The target is a TlpA family protein disulfide reductase from Streptomyces.

Target sequence: MKEGERPPAPDFSGTTLEGRTVHLSDYRGEVVVVNAWASWCGPCRIEAPELKKIQQRWKSRGLQVLGIDHDNNRADALAFQHDHHLGYPSLHDPSGRQALKLPHGLVNPQSLPFTIVVDEDGRIAAAQMGAVTATALRKAVTPLLRAAGKTPAAS

Starting minibinder sequence: SKYSISIEAEYLGGHEFLVFRLRSNKDGKPKVEAYLLYKDVKNPKLLRRALEFFLKIVKAFKAQ

This is the structural model for those sequences.
Amino acid sequence: MKEGERPPAPDFSGTTLEGRTVHLSDYRGEVVVVNAWASWCGPCRIEAPELKKIQQRWKSRGLQVLGIDHDNNRADALAFQHDHHLGYPSLHDPSGRQALKLPHGLVNPQSLPFTIVVDEDGRIAAAQMGAVTATALRKAVTPLLRAAGKTPAAS
Amino acid sequence: SKYSISIEAEYLGGHEFLVFRLRSNKDGKPKVEAYLLYKDVKNPKLLRRALEFFLKIVKAFKAQ
Repeated sequence: MKEGERPPAPDFSGTTLEGRTVHLSDYRGEVVVVNAWASWCGPCRIEAPELKKIQQRWKSRGLQVLGIDHDNNRADALAFQHDHHLGYPSLHDPSGRQALKLPHGLVNPQSLPFTIVVDEDGRIAAAQMGAVTATALRKAVTPLLRAAGKTPAAS
Repeated sequence: SKYSISIEAEYLGGHEFLVFRLRSNKDGKPKVEAYLLYKDVKNPKLLRRALEFFLKIVKAFKAQ
């Protein structure tokens, strides 16, 4: 999305799978990749290593991945997070209410996965339904990290 | 009825999925899609979780 077209992101808020309270606004100054997932979701399982790669490469350079887990059972989600070494926090949202806060037409909040990219000022810069790749995420976040005064690794 | 449920095999991006779908009979558009990797169908925990998610949302649509 162009800079002038970026709506404010909702302040996604709640308890992580580990029990910690998190608000999206806690990450102002960083580029945040918000990813909706569930442990059983096939495309979510395919994209998880790609999200892990982005978090691992860029977490020290002003990027944060924040998951929104839609599993009914928190223990199932926590086990998936541990077993696959996701390495980033996820809010537990079995009701799907966090996704309903998004501006209409960006994603289908009843389908998984979706990903939004939130810039350093808390505005939605990109949104995608379906699985993402590390390459697509890098292309989306690199301009935002540069605008935030961060220096991305050479391609 | 207002909605139709289907279970379909679908090949996307080099992967095979089993897909549970709820479609509106008015316009044929999907309201809910739950994608399970085909290889995961034999895992009863993953199948159960996918069905629980799907049926919960189907119930919410039918209560409307």

All structures and effects on binding described here are computed predictions, not laboratory measurements.

Problem 1. Binder Phe17, on strand 2, rests against target Gly42, Pro43 and Ile46, while binder Leu37, on strand 3, meets Gly42 and Ile46. What does F17T+L37Y do?

Solution. Predicted binding is greatly reduced, and the parent sequence stays. The variant cannot be placed reliably on the target. Shrinking one side chain and enlarging its neighbour may spoil a nonpolar fit, though either edit could be responsible.

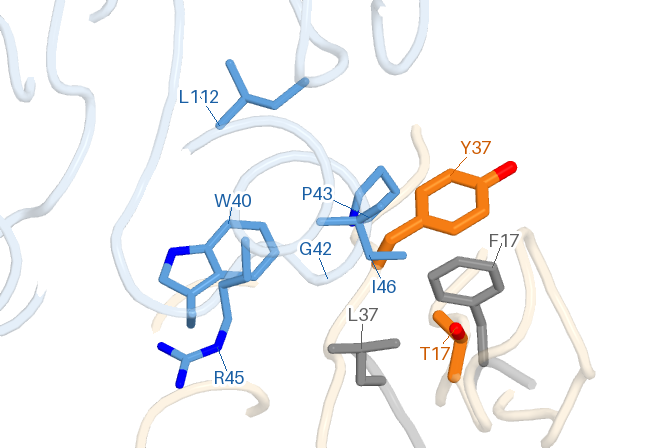
F17T+L37Y is overlaid on the parent's pose, with old side chains gray, new ones orange and target residues, including Gly42, Pro43 and Ile46, blue. These views use one predicted model apiece and draw its polar contacts as dashes; a bond that most other predictions lack is treated as absent in the text.

Problem 2. The same two binder residues cover target Gly42, Pro43 and Ile46. How does F17Y+L37N fare?

Solution. This pair is predicted to be strongly deleterious and is dropped. No dependable complex emerges. Tyrosine preserves the ring, so putting polar asparagine against a nonpolar patch is the likelier cause.

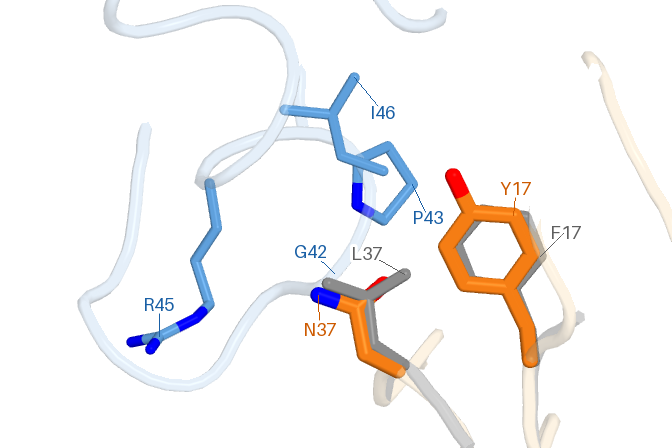
F17Y+L37N is shown with target Gly42, Pro43, Arg45 and Ile46.

Problem 3. Binder Leu36, on strand 3, grazes target Trp40 and Gly42; Phe53, on the binder's helix, lies against target Trp40 and Leu112. What follows from L36M+F53I?

Solution. Predicted binding is sharply reduced, so neither edit is kept. The binding arrangement becomes uncertain. Branched isoleucine may be a poor substitute for a flat ring beside Trp40, although the methionine could also contribute.

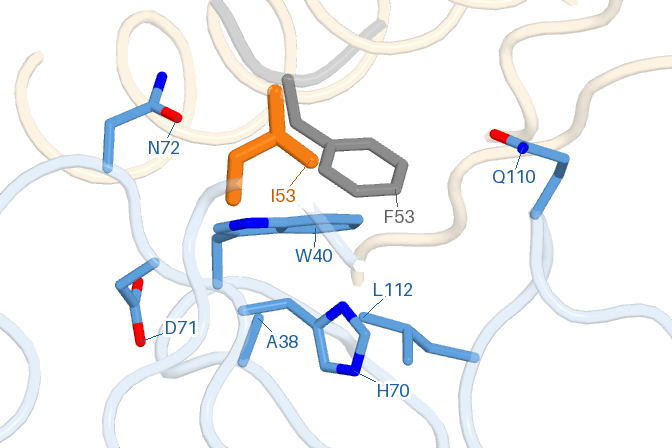
F53I is overlaid on the parent's pose near target Trp40, His70 and Leu112.

Problem 4. Binder Phe17 touches target Gly42, Pro43 and Ile46, and binder Phe53 touches target Trp40 and Leu112. What is the effect of F17E+F53Y?

Solution. The step is predicted to be deleterious, and the parent sequence stands. Binder Glu17 loses Ile46. Binder Tyr53 loses Leu112 but hydrogen-bonds to the backbone of target Gln110, and binder Lys56 gains packing against target Asn72. A charge on the nonpolar patch plausibly outweighs these gains.

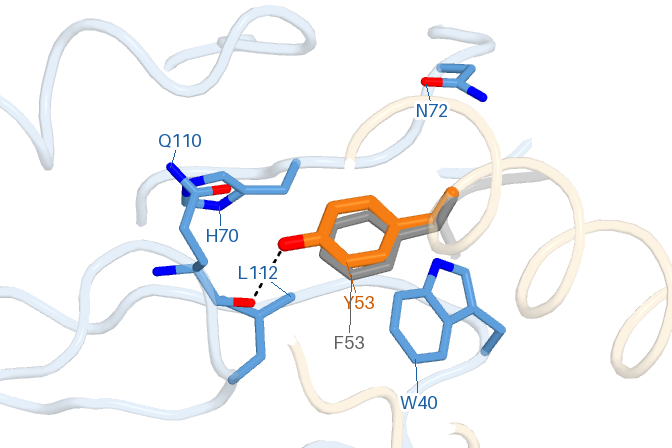
F53Y appears among target Trp40, His70, Asn72, Gln110 and Leu112.

Problem 5. Lys56, on the binder's helix, hydrogen-bonds to target Asn72 and the backbone of target Pro94. What happens with K56S?

Solution. Predicted binding is reduced, and lysine stays. Serine makes no lasting contact with the target, probably because it is too short to reach either partner.

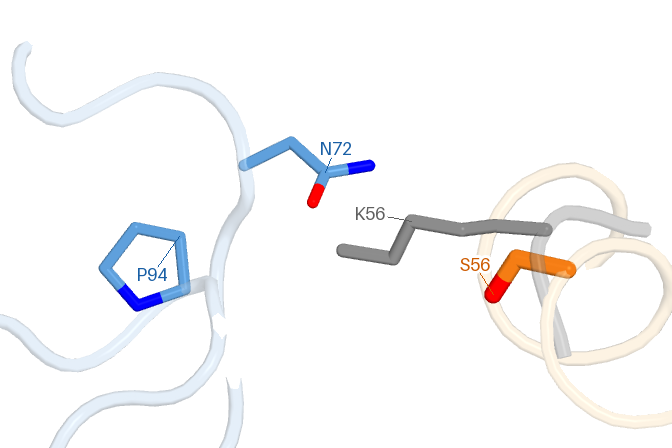
K56S is shown with target Asn72 and Pro94.

Problem 6. The methyl group of binder Ala34, on strand 3, sits against target Trp40. How does A34G affect the design?

Solution. The edit is predicted to be highly deleterious and is discarded. The variant has no convincing placement. Glycine removes the methyl and makes the backbone more flexible, which may weaken both the contact and the strand.

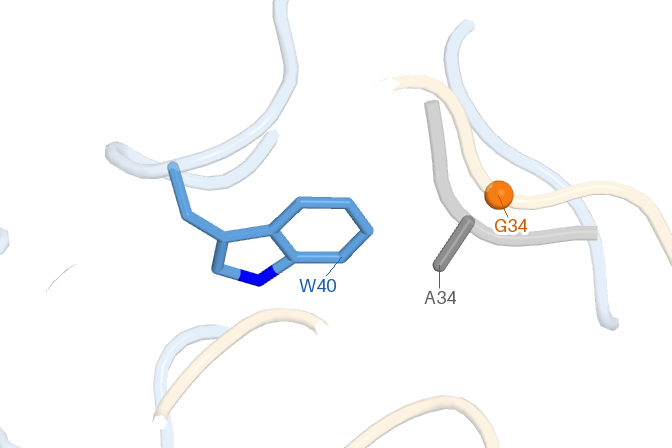
A34G is shown beside target Trp40.

Problem 7. Binder Ala34 and helix residue Arg49 both touch target Trp40; the arginine also hydrogen-bonds to target Ser39 and forms a salt bridge with target Asp76. What does A34V+R49V do?

Solution. Predicted binding is greatly reduced, leaving the parent sequence in place. There is no trustworthy complex to inspect. Valine may crowd Trp40 at position 34 or suit the helix poorly at 49; this step cannot separate the two.

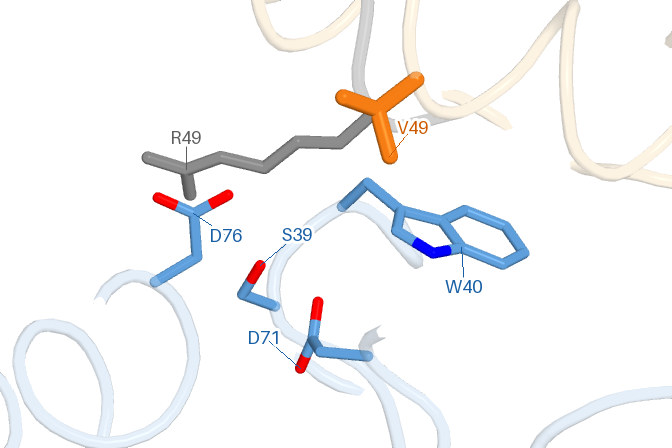
R49V appears with target Ser39, Trp40, Asp71 and Asp76.

Problem 8. Leu46, on the binder's helix, also leans on target Trp40. What comes of L46F?

Solution. It is predicted to be deleterious, so leucine is retained. The ring touches target Trp40 and Arg45, and binder Lys45 gains a salt bridge to target Asp76. However, binder Arg49 loses its bond to target Ser39 and its packing against Asp76, suggesting that the added bulk disturbs its neighbours.

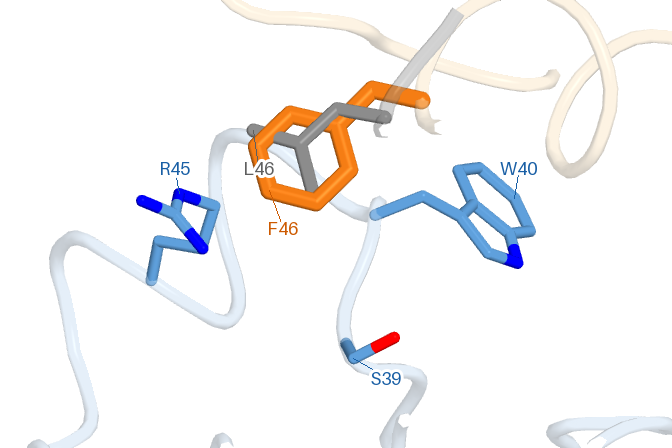
L46F is shown with target Ser39, Trp40 and Arg45.

Problem 9. Glu52, on the binder's helix, only brushes target Asn72. What is the effect of E52I?

Solution. Predicted binding is essentially unchanged, and the edit is not adopted. Isoleucine does settle against Asn72, but a hydrocarbon probably gains little from meeting a polar amide.

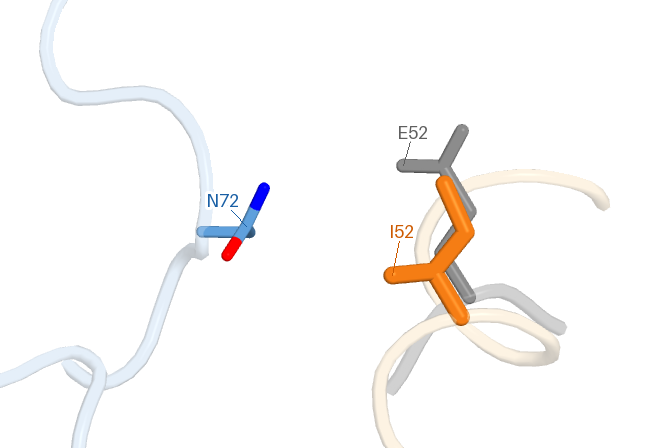
E52I appears beside target Asn72.

Problem 10. Binder Lys56 donates hydrogen bonds to target Asn72 and Pro94. How does K56E fare?

Solution. The charge reversal is predicted to be strongly deleterious and is rejected. No reliable binding geometry is found. Glutamate cannot donate those bonds, and its negative charge may be unwelcome near the Pro94 carbonyl, which could explain why it fares worse than serine.

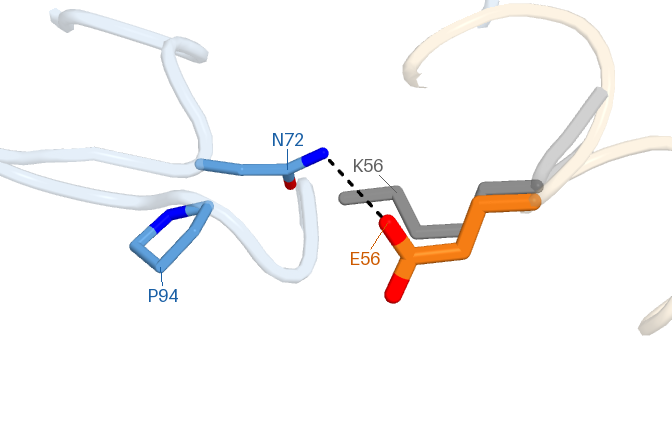
K56E is shown with target Asn72 and Pro94.

Problem 11. Along the binder's helix, Leu46 contacts target Trp40 and Lys56 reaches target Asn72 and Pro94. What follows from L46R+K56Y?

Solution. Predicted binding is much reduced, and the parent sequence is kept. The variant's position on the target is unresolved. Trading a nonpolar contact for a charge, or a flexible amine for a bulky ring, could each account for this.

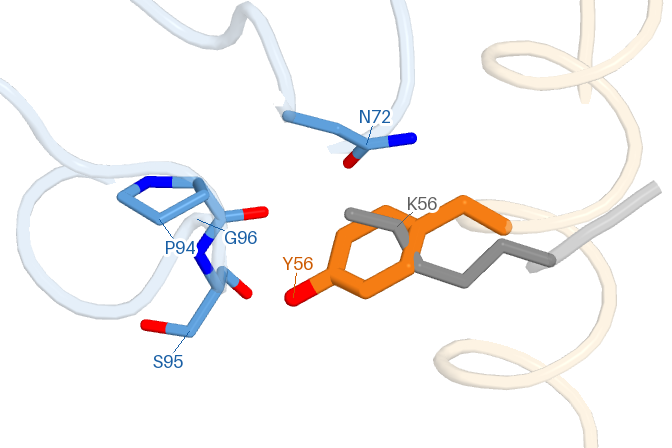
K56Y is overlaid on the parent's pose near target Asn72, Pro94, Ser95 and Gly96.

Problem 12. Binder Arg49 engages target Ser39, Trp40 and Asp76, while binder Phe53 lies against target Trp40 and Leu112. What does R49G+F53Y do?

Solution. Predicted binding is improved, and both edits enter the parent sequence. Binder Tyr53 keeps both ring contacts and hydrogen-bonds to the backbone of target Gln110. Binder Gly49 only skims Trp40, and binder Lys45 now meets Asp76. The hydroxyl may help, or glycine may give Trp40 room, but neither edit is tested alone. The arginine's salt bridge appears dispensable here.

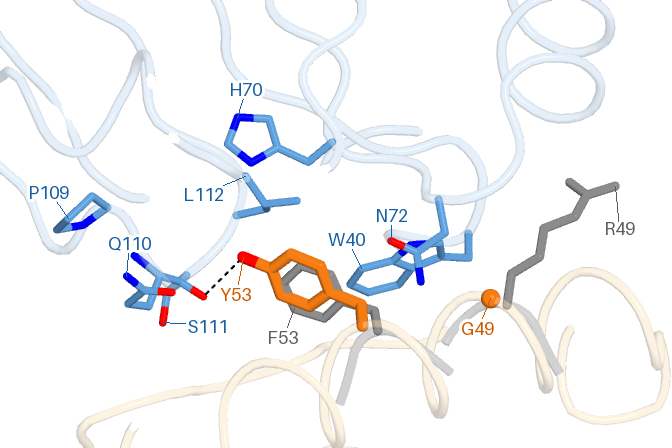
R49G+F53Y is shown with target residues including Trp40, Gln110 and Leu112.

Problem 13. On the binder's helix, Lys45 touches target Asp76, and Tyr53 contacts target Trp40, Leu112 and Gln110. What happens with K45R+Y53T?

Solution. The pair is predicted to be deleterious and is not carried forward. Binder Arg45 forms a salt bridge with Asp76, and binder Thr53 touches and hydrogen-bonds to Trp40. Yet position 53 loses Leu112 and Gln110, and binder Ile57 also loses Gln110. The new polar links probably cannot replace the ring's broad coverage.

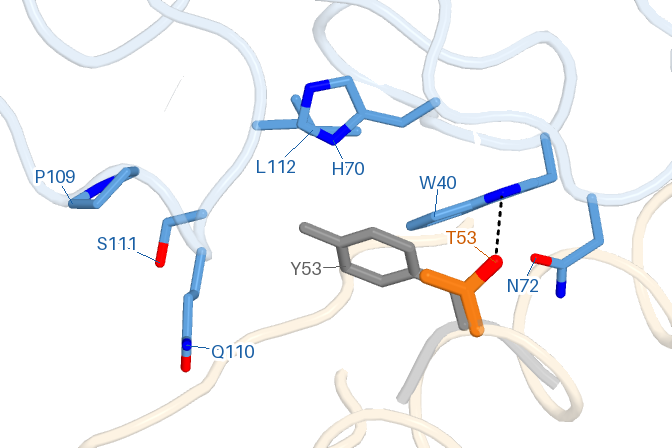
Y53T appears with target residues including Trp40, Gln110 and Leu112.

Problem 14. Binder Phe17 covers target Gly42, Pro43 and Ile46, while binder Glu52 scarcely reaches target Asn72. How does F17Y+E52H fare?

Solution. This step is predicted to be beneficial and gives the new parent sequence. Binder Tyr17 holds Gly42 and Pro43 but not Ile46, and binder His52 rests against Asn72. Polar histidine may suit that amide better than isoleucine does, though the gain could come from either edit. Tolerance of Tyr17 also points to L37N as the likely problem in step 2.

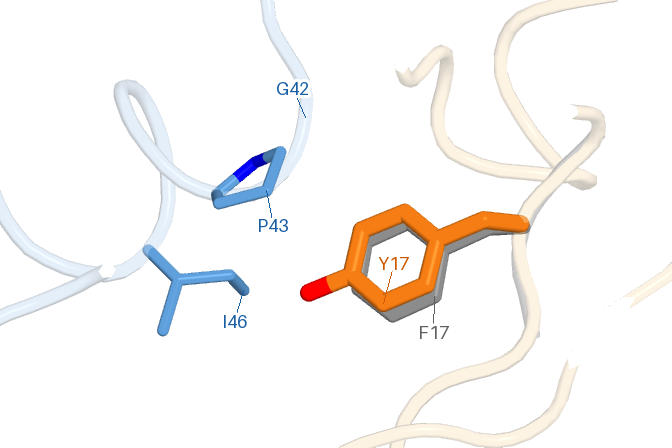
F17Y is shown with target Gly42, Pro43 and Ile46.

Problem 15. Binder Glu8, on strand 1, has no persistent contact with the target. What does E8K do?

Solution. The edit is predicted to be neutral, and the parent sequence stays. Lysine finds no stable partner either, so this charge is probably too distant to matter.

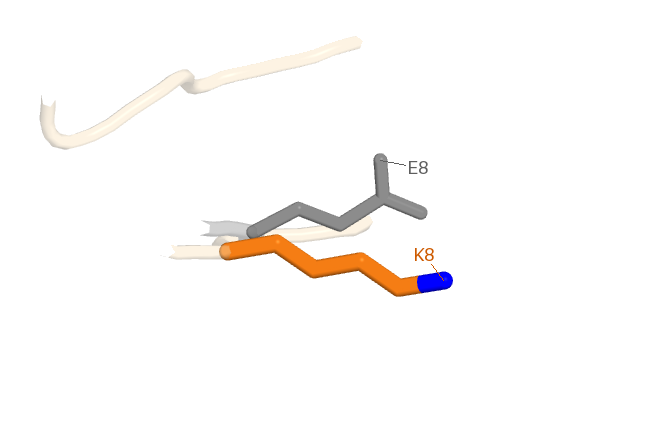
E8K is shown, with no target residue near enough to draw.

Problem 16. Ile57, on the binder's helix, sits against target Gln110. What is the effect of I57Q?

Solution. Predicted binding is improved, and the edit is kept. Glutamine retains the packing and adds hydrogen bonds to Gln110. On binder strand 3, Val32 now touches Gln110, while Glu33 pairs backbone to backbone with it and exchanges its backbone bond to target Ser111 for a side-chain one. Binder Tyr53 loses its bond to Gln110, and binder Leu37 leaves target Ile46. An amide that both donates and accepts hydrogen bonds likely secures this polar target loop against the strand.

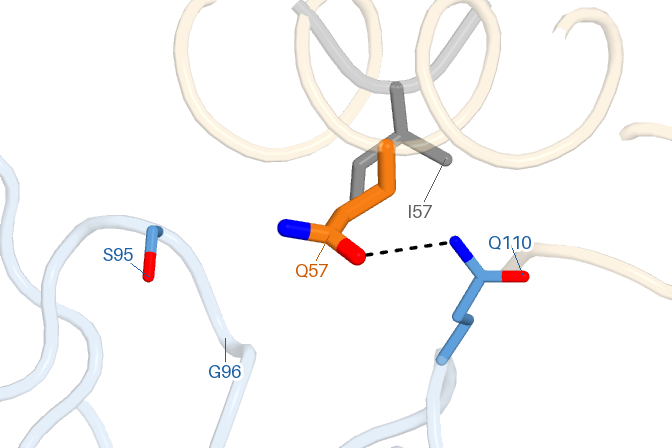
I57Q appears with target Ser95, Gly96 and Gln110.

The best design overall carries F17Y+R49G+E52H+F53Y+I57Q, and its predicted binding is greatly improved over the start, with a confidently modelled interface.

Final sequence: SKYSISIEAEYLGGHEYLVFRLRSNKDGKPKVEAYLLYKDVKNPKLLRGALHYFLKQVKAFKAQ

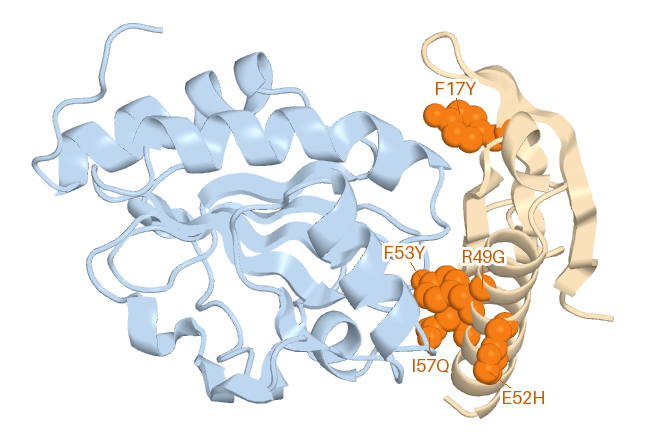
The final complex is shown with the target pale blue, the binder pale orange and side chains that differ from the start as orange spheres.

The predictions favor a binder that surrounds target Trp40 with closely fitted residues: alanine at 34, leucine at 46, small residues at 49 and 50, and an aromatic ring at 53 that also reaches target His70 and Leu112. Over target Gly42 and Pro43, they favor a ring at binder position 17 and leucine at 37, alongside a backbone hydrogen bond from binder Tyr35 to Gly42. The preferences at 17, 37, 49 and 53 rest on paired edits and are less certain.

On the polar side, the predictions favor hydrogen-bonding side chains with enough reach: binder Lys56, and possibly His52, for target Asn72, and binder Gln57 for target Gln110. They argue against glycine at binder position 34, added bulk at 46, and a short or acidic residue at 56, and more tentatively against removing the rings at 17 and 53 or making 37 polar.